The target is a bacterial protein, the putative PIN family toxin component of a toxin-antitoxin system.

Target sequence: MKRIVLDTNVLVSAFLNPSGAPSQVLTLVLAGELKLLFDQRILDEYAEVLARPRFELESADVAEVLRQVEADGERVAATPSETQMPDADDLPFLEVALTGKADALVTGNVRHFPGRLGVDVLSPRELLQRLEAEK

Starting minibinder sequence: SDELWELYQEVKELMKEYEEEEDGDEELKEKIIELLIEAIKEAKEQGNHILENAFVYMLIKILKSQ

Backbone model:
């Protein structure tokens, strides 16, 4: 089973577009095919971002998805990273991915993560292509 | 939250039991298939695309099992 870290933008996209690659990744997580690594900073960001009125998401469904992520995922006690990031808000995802030895960090914005990070950084589509190739 | 997410938990538990059985329990498999068909109908009725996608994936997976 692949162990992954999900950037918040992937989770947002999964809720907004039920037929895109982000939603397919979330489907695999909810079906128990992917293990989602997280810490409290990541869960708090998921909750904060998905609650924004502009997305018009059903709060009960968001709460249940996040409850499921916490119940079935892998909580990681992340070690601080000294990596210089274009956006410091991306550090928790990198730190959890490195500390947890994730198979991939999955993001809709691969370019926000500099090269040579010690973890594979993939788009949702790239992850799905890798999973299909490894069957 | 509501009855649909409780059904999701029930299906997940039954899927786990089926996967742990070495001889492939056919009665359990049929029970899971019936629940998934009902769950898909209910998810569609509620407009819950997240769960609809998950239930459809699980149904395809169990139908492929031997």
């Amino acid at each position: 089973m692949k162990r992954i870290v999900l950037d918040t933008n992937v989770l947002v996209s999964a809720f907004l577009n039920p037929s895109g690659a982000p939603s397919q990744v979330l489907t695999l997580v909810l079906a128990g095919e992917l293990k989602l690594l997280f810490d409290q900073r990541i869960l708090d960001e998921y909750a904060e971002v998905l609650a924004r009125p502009r997305f018009e998401l059903e709060s009960a469904d968001v709460a249940e998805v996040l409850r499921q992520v916490e119940a079935d995922g892998e909580r990681v006690a992340a070690t601080p990273s000294e990596t210089q990031m274009p956006d410091a808000d991306d550090l928790p995802f990198l730190e959890v991915a490195l500390t947890g030895k994730a198979d991939a960090l999955v993001t809709g914005n691969v370019r926000h993560f500099p090269g040579r990070l010690g973890v594979d950084v993939l788009s949702p589509r790239e992850l799905l292509q890798r999973l299909e190739a490894e069957k | 939250s509501d009855e649909l997410w409780e059904l999701y938990q029930e299906v997940k538990e039954l899927m786990k039991e089926y996967e742990e059985e070495e001889d492939g329990d056919e009665e359990l498999k049929e029970k899971i298939i019936e629940l998934l068909i009902e769950a898909i109908k209910e998810a569609k009725e509620q407009g819950n695309h997240i769960l609809e996608n998950a239930f459809v994936y699980m149904l395809i997976k169990i139908l492929k099992s031997q």

All structures and effects on binding here are computed predictions, not measurements.

Is Glu22Pro, at a binder loop position with no lasting hold on the target, a favourable edit? It is predicted to be neutral. Proline makes no lasting contact either, which probably explains the result, and the starting design remains the parent sequence, the one to which the next edit is applied.

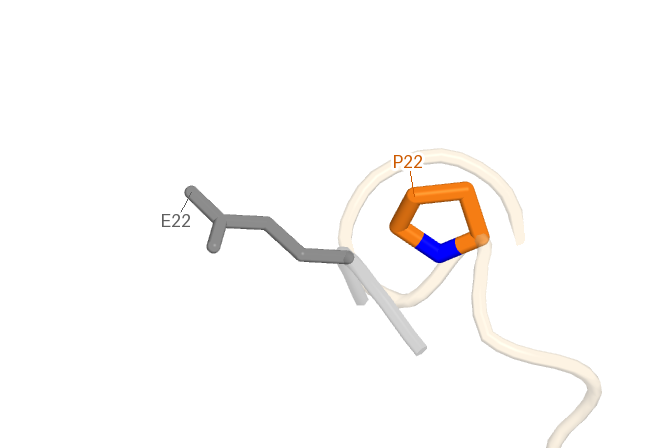
Glu22Pro, with the old side chain in gray and the new in orange; target residues, blue in close-ups, are too distant to be drawn here. These views use one predicted model apiece and draw its polar contacts as dashes; the description keeps to bonds found in a majority of the models.

Binder Tyr8 hydrogen-bonds to the backbone of target Leu30 and rests against Leu30 and Gln68, while binder Met58 touches target Ala31. Is the variant with Tyr8Met and Met58Tyr predicted to bind more strongly? No, it appears comparable, and neither edit is kept. Met8 retains only the Gln68 contact, whereas Tyr58 still touches Ala31 and adds a hydrogen bond to its backbone. Loss and gain may cancel, but this round cannot separate them.

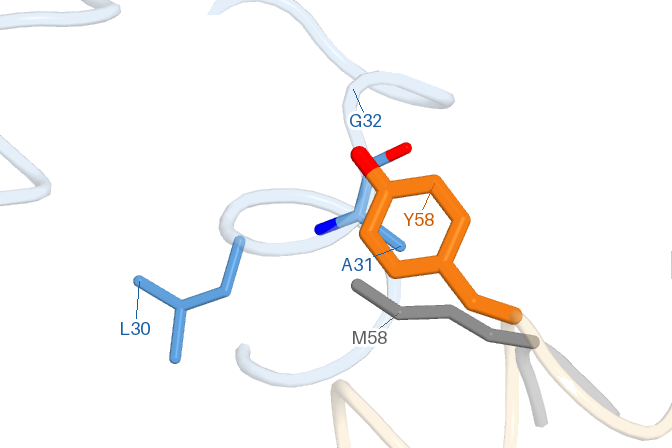
Met58Tyr beside target Leu30, Ala31 and Gly32.

Lys12, in the binder's first helix, forms a salt bridge with target Asp72. What does Lys12Met do to affinity? It raises predicted affinity and joins the parent sequence. Methionine gives up the bridge and lies against target Ala31. A nonpolar contact may be worth more here than a charge pair that competes with water.

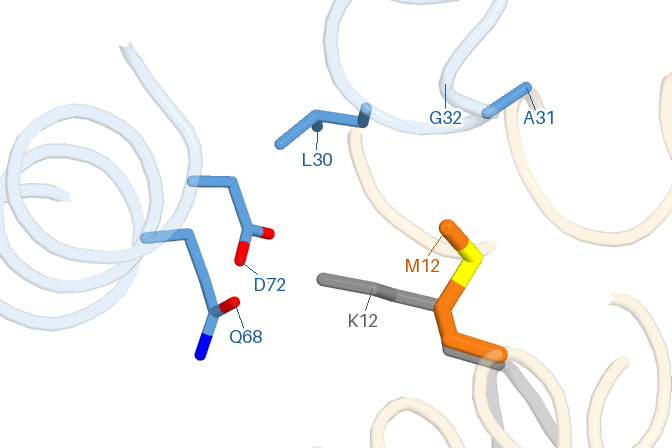
Lys12Met with target Leu30, Ala31, Gly32, Gln68 and Asp72.

Asn48, in the loop before the binder's third helix, now only grazes target Asp61. Could Asn48Arg be favourable for binding? Yes, the prediction is favourable, and the edit is carried forward. Arginine forms a salt bridge with Asp61 and lies against both it and target Glu58, while binder Trp5 regains a hydrogen bond to Asp61. A long, positive side chain seems to suit this acidic patch.

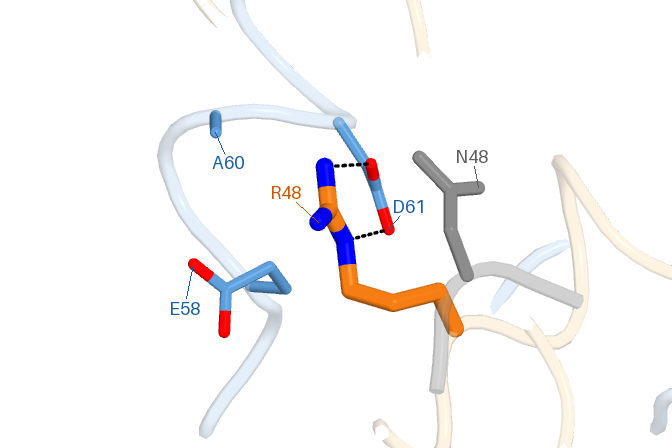
Asn48Arg with target Glu58, Ala60 and Asp61.

In the third helix, binder Ile50 nestles against target Phe15 and Leu26, and binder Asn53 hydrogen-bonds to target Ser23 and the Pro18 backbone. Are Ile50Asp and Asn53Asp together predicted to strengthen binding? No, it appears far weaker, and both are dropped. The binder adopts a different pose, with Asp50 pairing with target Arg125 and Asp53 hydrogen-bonding to target Ser13 and touching Pro22 and Gly108. Burying a charge in the original hydrophobic patch would probably be costly, though neither edit can be blamed alone.

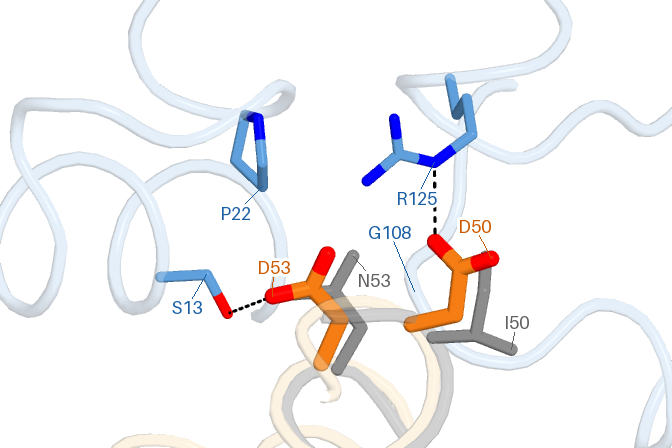
Ile50Asp and Asn53Asp with target Ser13, Pro22, Gly108 and Arg125, the old binder laid onto the new pose.

Binder Gln9, in the first helix, brushes target Glu64, Arg67 and Gln68. What does Gln9Leu do to affinity? It reduces modelled affinity, so glutamine stays. Leucine brushes the same residues, and the contacts offer no clear explanation, although such polar surroundings may suit an amide better than a hydrocarbon.

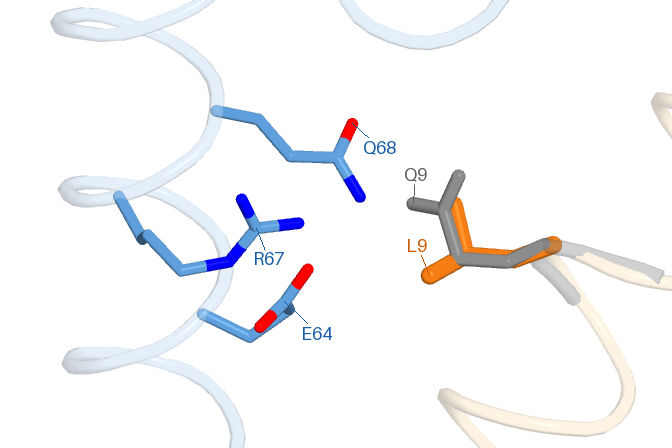
Gln9Leu near target Glu64, Arg67 and Gln68.

Binder Arg48 touches target Glu58 and holds its salt bridge with Asp61. Is Arg48Phe a favourable edit? No, it is predicted to be strongly unfavourable and is discarded. The ring lies against target Asp61, Glu64 and Val65, the pose shifts, and binder Trp5 loses its hold on Asp61. Nonpolar contact seems a poor substitute for the charge pair.

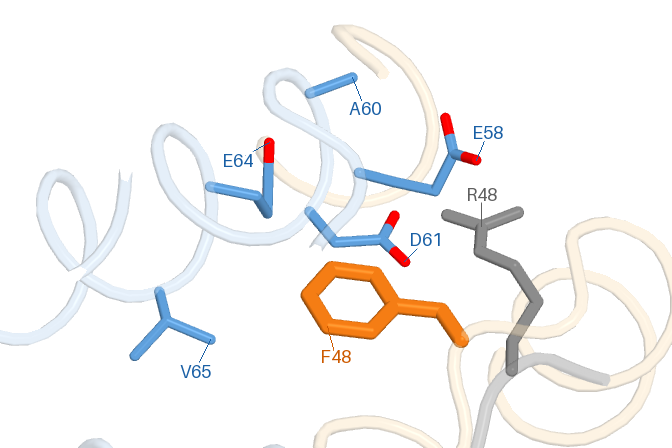
Arg48Phe with target Glu58, Ala60, Asp61, Glu64 and Val65.

Binder His49, in the third helix, hydrogen-bonds to the backbone of target Ala14 and Phe15 and touches Phe15 and Pro18. Is the His49Ala variant predicted to bind more strongly? No, it appears comparable, and the parent sequence stands. Alanine keeps only the Pro18 contact, suggesting that those hydrogen bonds add little net benefit.

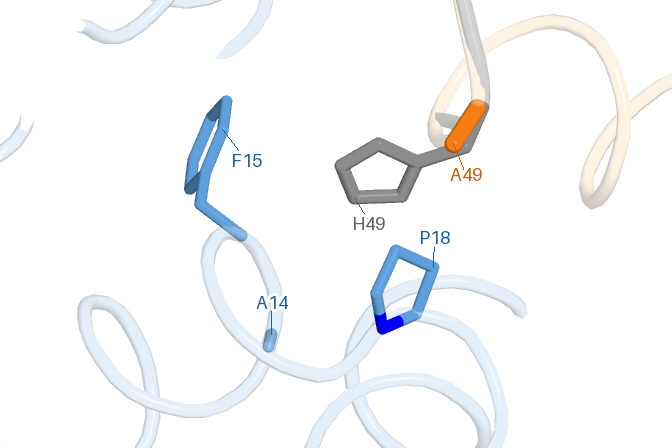
His49Ala beside target Ala14, Phe15 and Pro18.

Met15, in the binder's first helix, has no consistent partner on the target. What does Met15Arg do to affinity? It raises computed affinity and enters the parent sequence. Arginine forms a salt bridge with target Glu33 and a hydrogen bond to the Ala31 backbone. Its reach and charge probably let this position extend the interface.

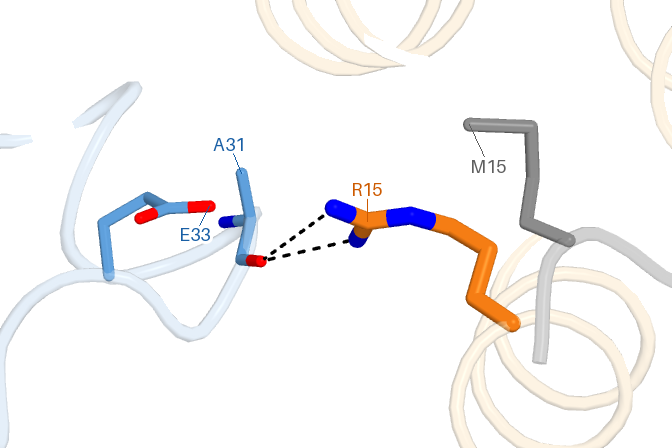
Met15Arg with target Ala31 and Glu33.

Binder Trp5, early in the first helix, hydrogen-bonds to target Asp61 and lies across Glu64, Val65 and Gln68. Would Trp5Lys favour binding? No, the prediction is much worse, and tryptophan is retained. Lysine rests only against target Arg67, and binder Gln9 and Asn53 lose their hydrogen bonds to target Gln68 and Pro18, respectively. The broad indole ring probably seats the binder in a way that a flexible chain cannot, even a positive one near acidic residues.

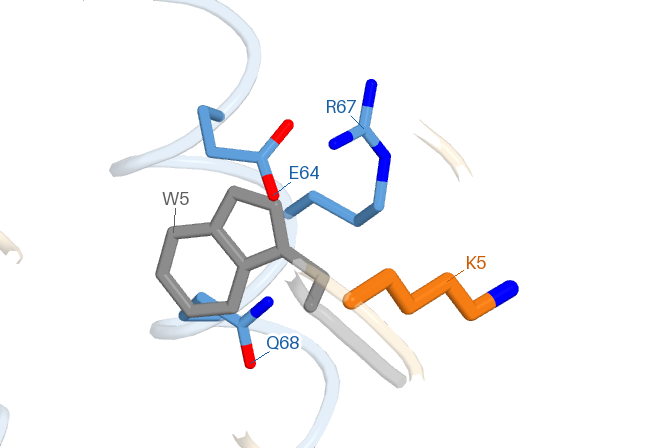
Trp5Lys with target Glu64, Arg67 and Gln68, the old binder laid onto the new pose.

Neither Glu21, in a binder loop, nor Glu27, in its second helix, stays in touch with the target. Are Glu21Ile and Glu27Gly together predicted to strengthen binding? Yes, it appears stronger, and both are kept. The new residues make no lasting target contact either, so the contacts do not explain the gain. Removing two negative charges might ease the approach to an acidic surface, but each edit's share is unknown.

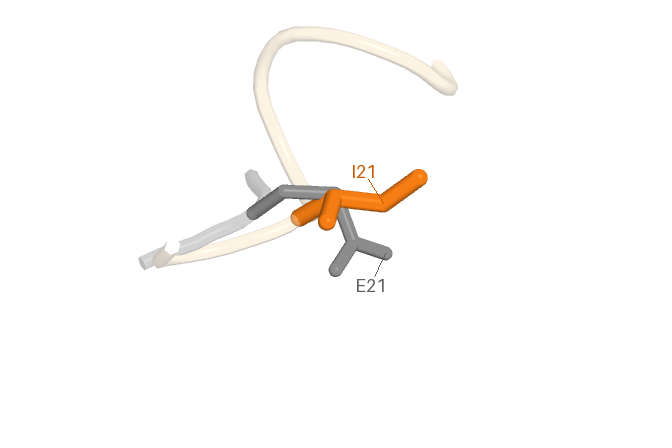
Glu21Ile, with no target residue near enough to draw.

Binder Met58, in the third helix, now just skims target Ala31. What does Met58Phe do to affinity? It sharply reduces predicted affinity and is not adopted. Phenylalanine settles against Ala31, while binder Arg15 loses its hydrogen bond to that residue and binder Gln9 loses its bond to target Gln68. The ring may disturb the arrangement around Arg15. Size alone is a doubtful explanation, since tyrosine was tolerated here alongside Tyr8Met, before Arg15 was present.

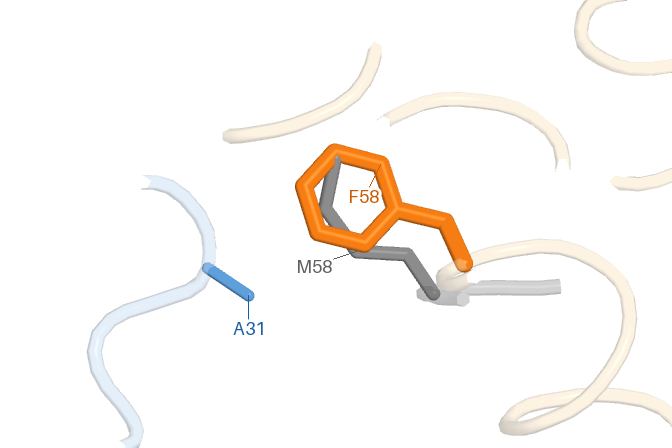
Met58Phe beside target Ala31.

Binder Gln9 hydrogen-bonds to target Gln68, and binder Arg48 pairs with target Asp61. Is the combination of Gln9Arg and Arg48Trp favourable? No, it is modelled as highly unfavourable, and both edits are set aside. Arg9 only grazes target Glu64 and Gln68, while Trp48 touches target Asp61 and Val65 and replaces the salt bridge with a hydrogen bond. Binder Trp5 also loses its bond to Asp61. Either edit could contribute, as each removes an interaction.

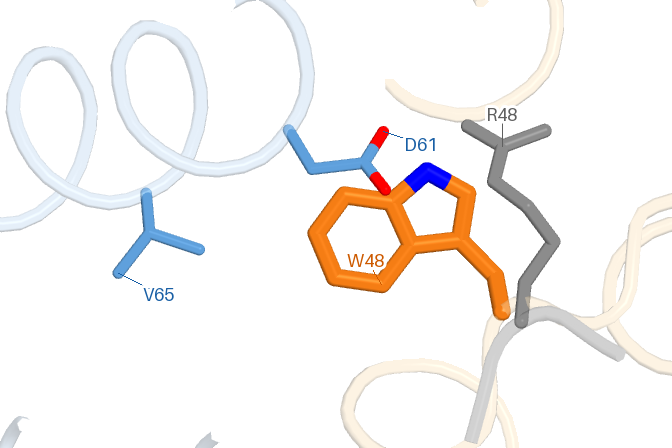
Arg48Trp with target Asp61 and Val65.

Binder Lys31, in the second helix, has no regular target contact, and binder Ala54, in the third, lightly touches target Thr27 and Leu30. Is the variant with Lys31Glu and Ala54Val predicted to bind more strongly? No, it appears comparable, so the parent sequence is unchanged. Valine sits more fully against Thr27 and Leu30, while Glu31 finds no partner. There seems to be room for a slightly larger residue at binder position 54, without an evident reward.

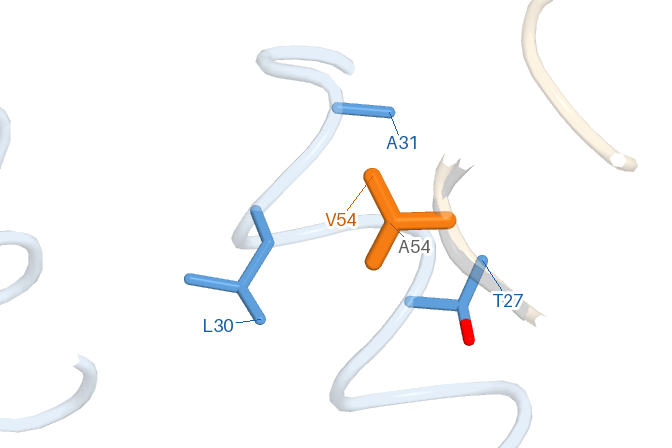
Ala54Val with target Thr27, Leu30 and Ala31.

What does Arg48His, which replaces the binder's salt-bridge partner for target Asp61, do to affinity? It reduces expected affinity, and arginine stays. Histidine still touches Asp61 and hydrogen-bonds to it, but is shorter and mostly uncharged. Taken with asparagine, phenylalanine and tryptophan at this position, this suggests that positive charge with sufficient reach is what matters.

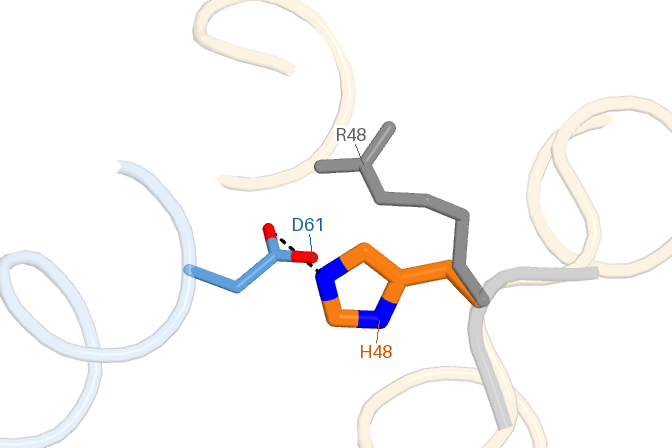
Arg48His beside target Asp61.

Leu36, in the binder's second helix, makes no sustained contact with the target. Is Leu36Ser favourable for binding? No, it is predicted to be unfavourable, and leucine remains. Serine does not engage the target either, yet binder Trp5 and Tyr8 lose their packing against target Val65 and Leu30, respectively. A small polar residue may weaken the support between the binder's helices, an indirect effect that these contacts cannot confirm.

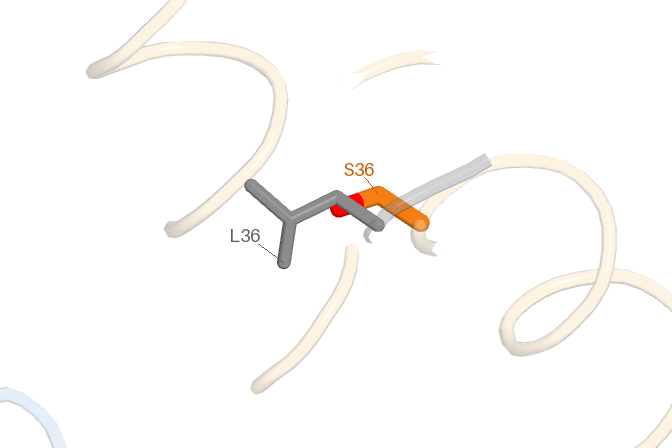
Leu36Ser, with no target residue near enough to draw.

Is Lys31Glu alone, replacing a binder lysine that has no settled target partner, predicted to strengthen binding? No, binding appears comparable, and the edit is left out. Glutamate also stays free of the target. This makes it less likely that the charge reversal masked a benefit from Ala54Val, and suggests that overall charge is not a sufficient guide.

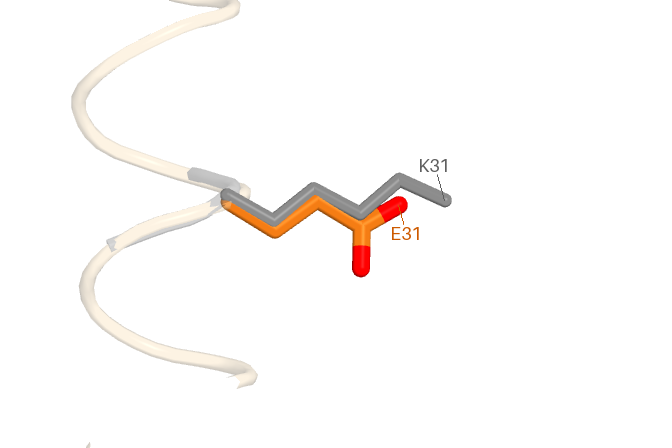
Lys31Glu, with no target residue near enough to draw.

The best design carries Lys12Met, Met15Arg, Glu21Ile, Glu27Gly and Asn48Arg. It is predicted to bind far better than the starting design, and its interface is modelled with confidence.

Final sequence: SDELWELYQEVMELRKEYEEIEDGDEGLKEKIIELLIEAIKEAKEQGRHILENAFVYMLIKILKSQ

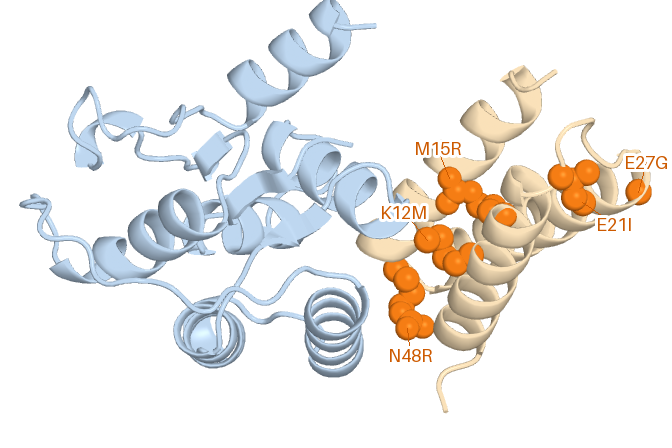
The final complex, with the target in pale blue, the binder in pale orange and side chains that differ from the start as orange spheres.

The predictions favour a binder whose first and third helices cover the target's nonpolar patches, with positive side chains placed to reach its acids. Binder Arg48 pairs with target Asp61, and binder Arg15 and Lys61 pair with target Glu33. The first helix presents the broad ring of Trp5 to target Asp61, Glu64, Val65 and Gln68, supported by hydrogen bonds from binder Tyr8 and Gln9. In the third helix, hydrophobic Ile50 meets target Phe15 and Leu26, neutral Asn53 bonds to target Pro18 and Ser23, and Tyr57 covers target Thr27, Leu28, Ala31 and Glu33. Tyr57 and Lys61 were never edited, so their value is inferred from contacts alone.

Methionine is preferred to lysine at binder position 12, although its target contact does not persist in the final model, and Ile21 with Gly27 helps for uncertain reasons. Binder positions 22, 31, 49 and 54 tolerate the edits tried. The predictions argue against lysine at 5, leucine at 9, serine at 36, aromatic residues in place of arginine at 48, paired aspartates at 50 and 53, and phenylalanine at 58 in a binder carrying Arg15.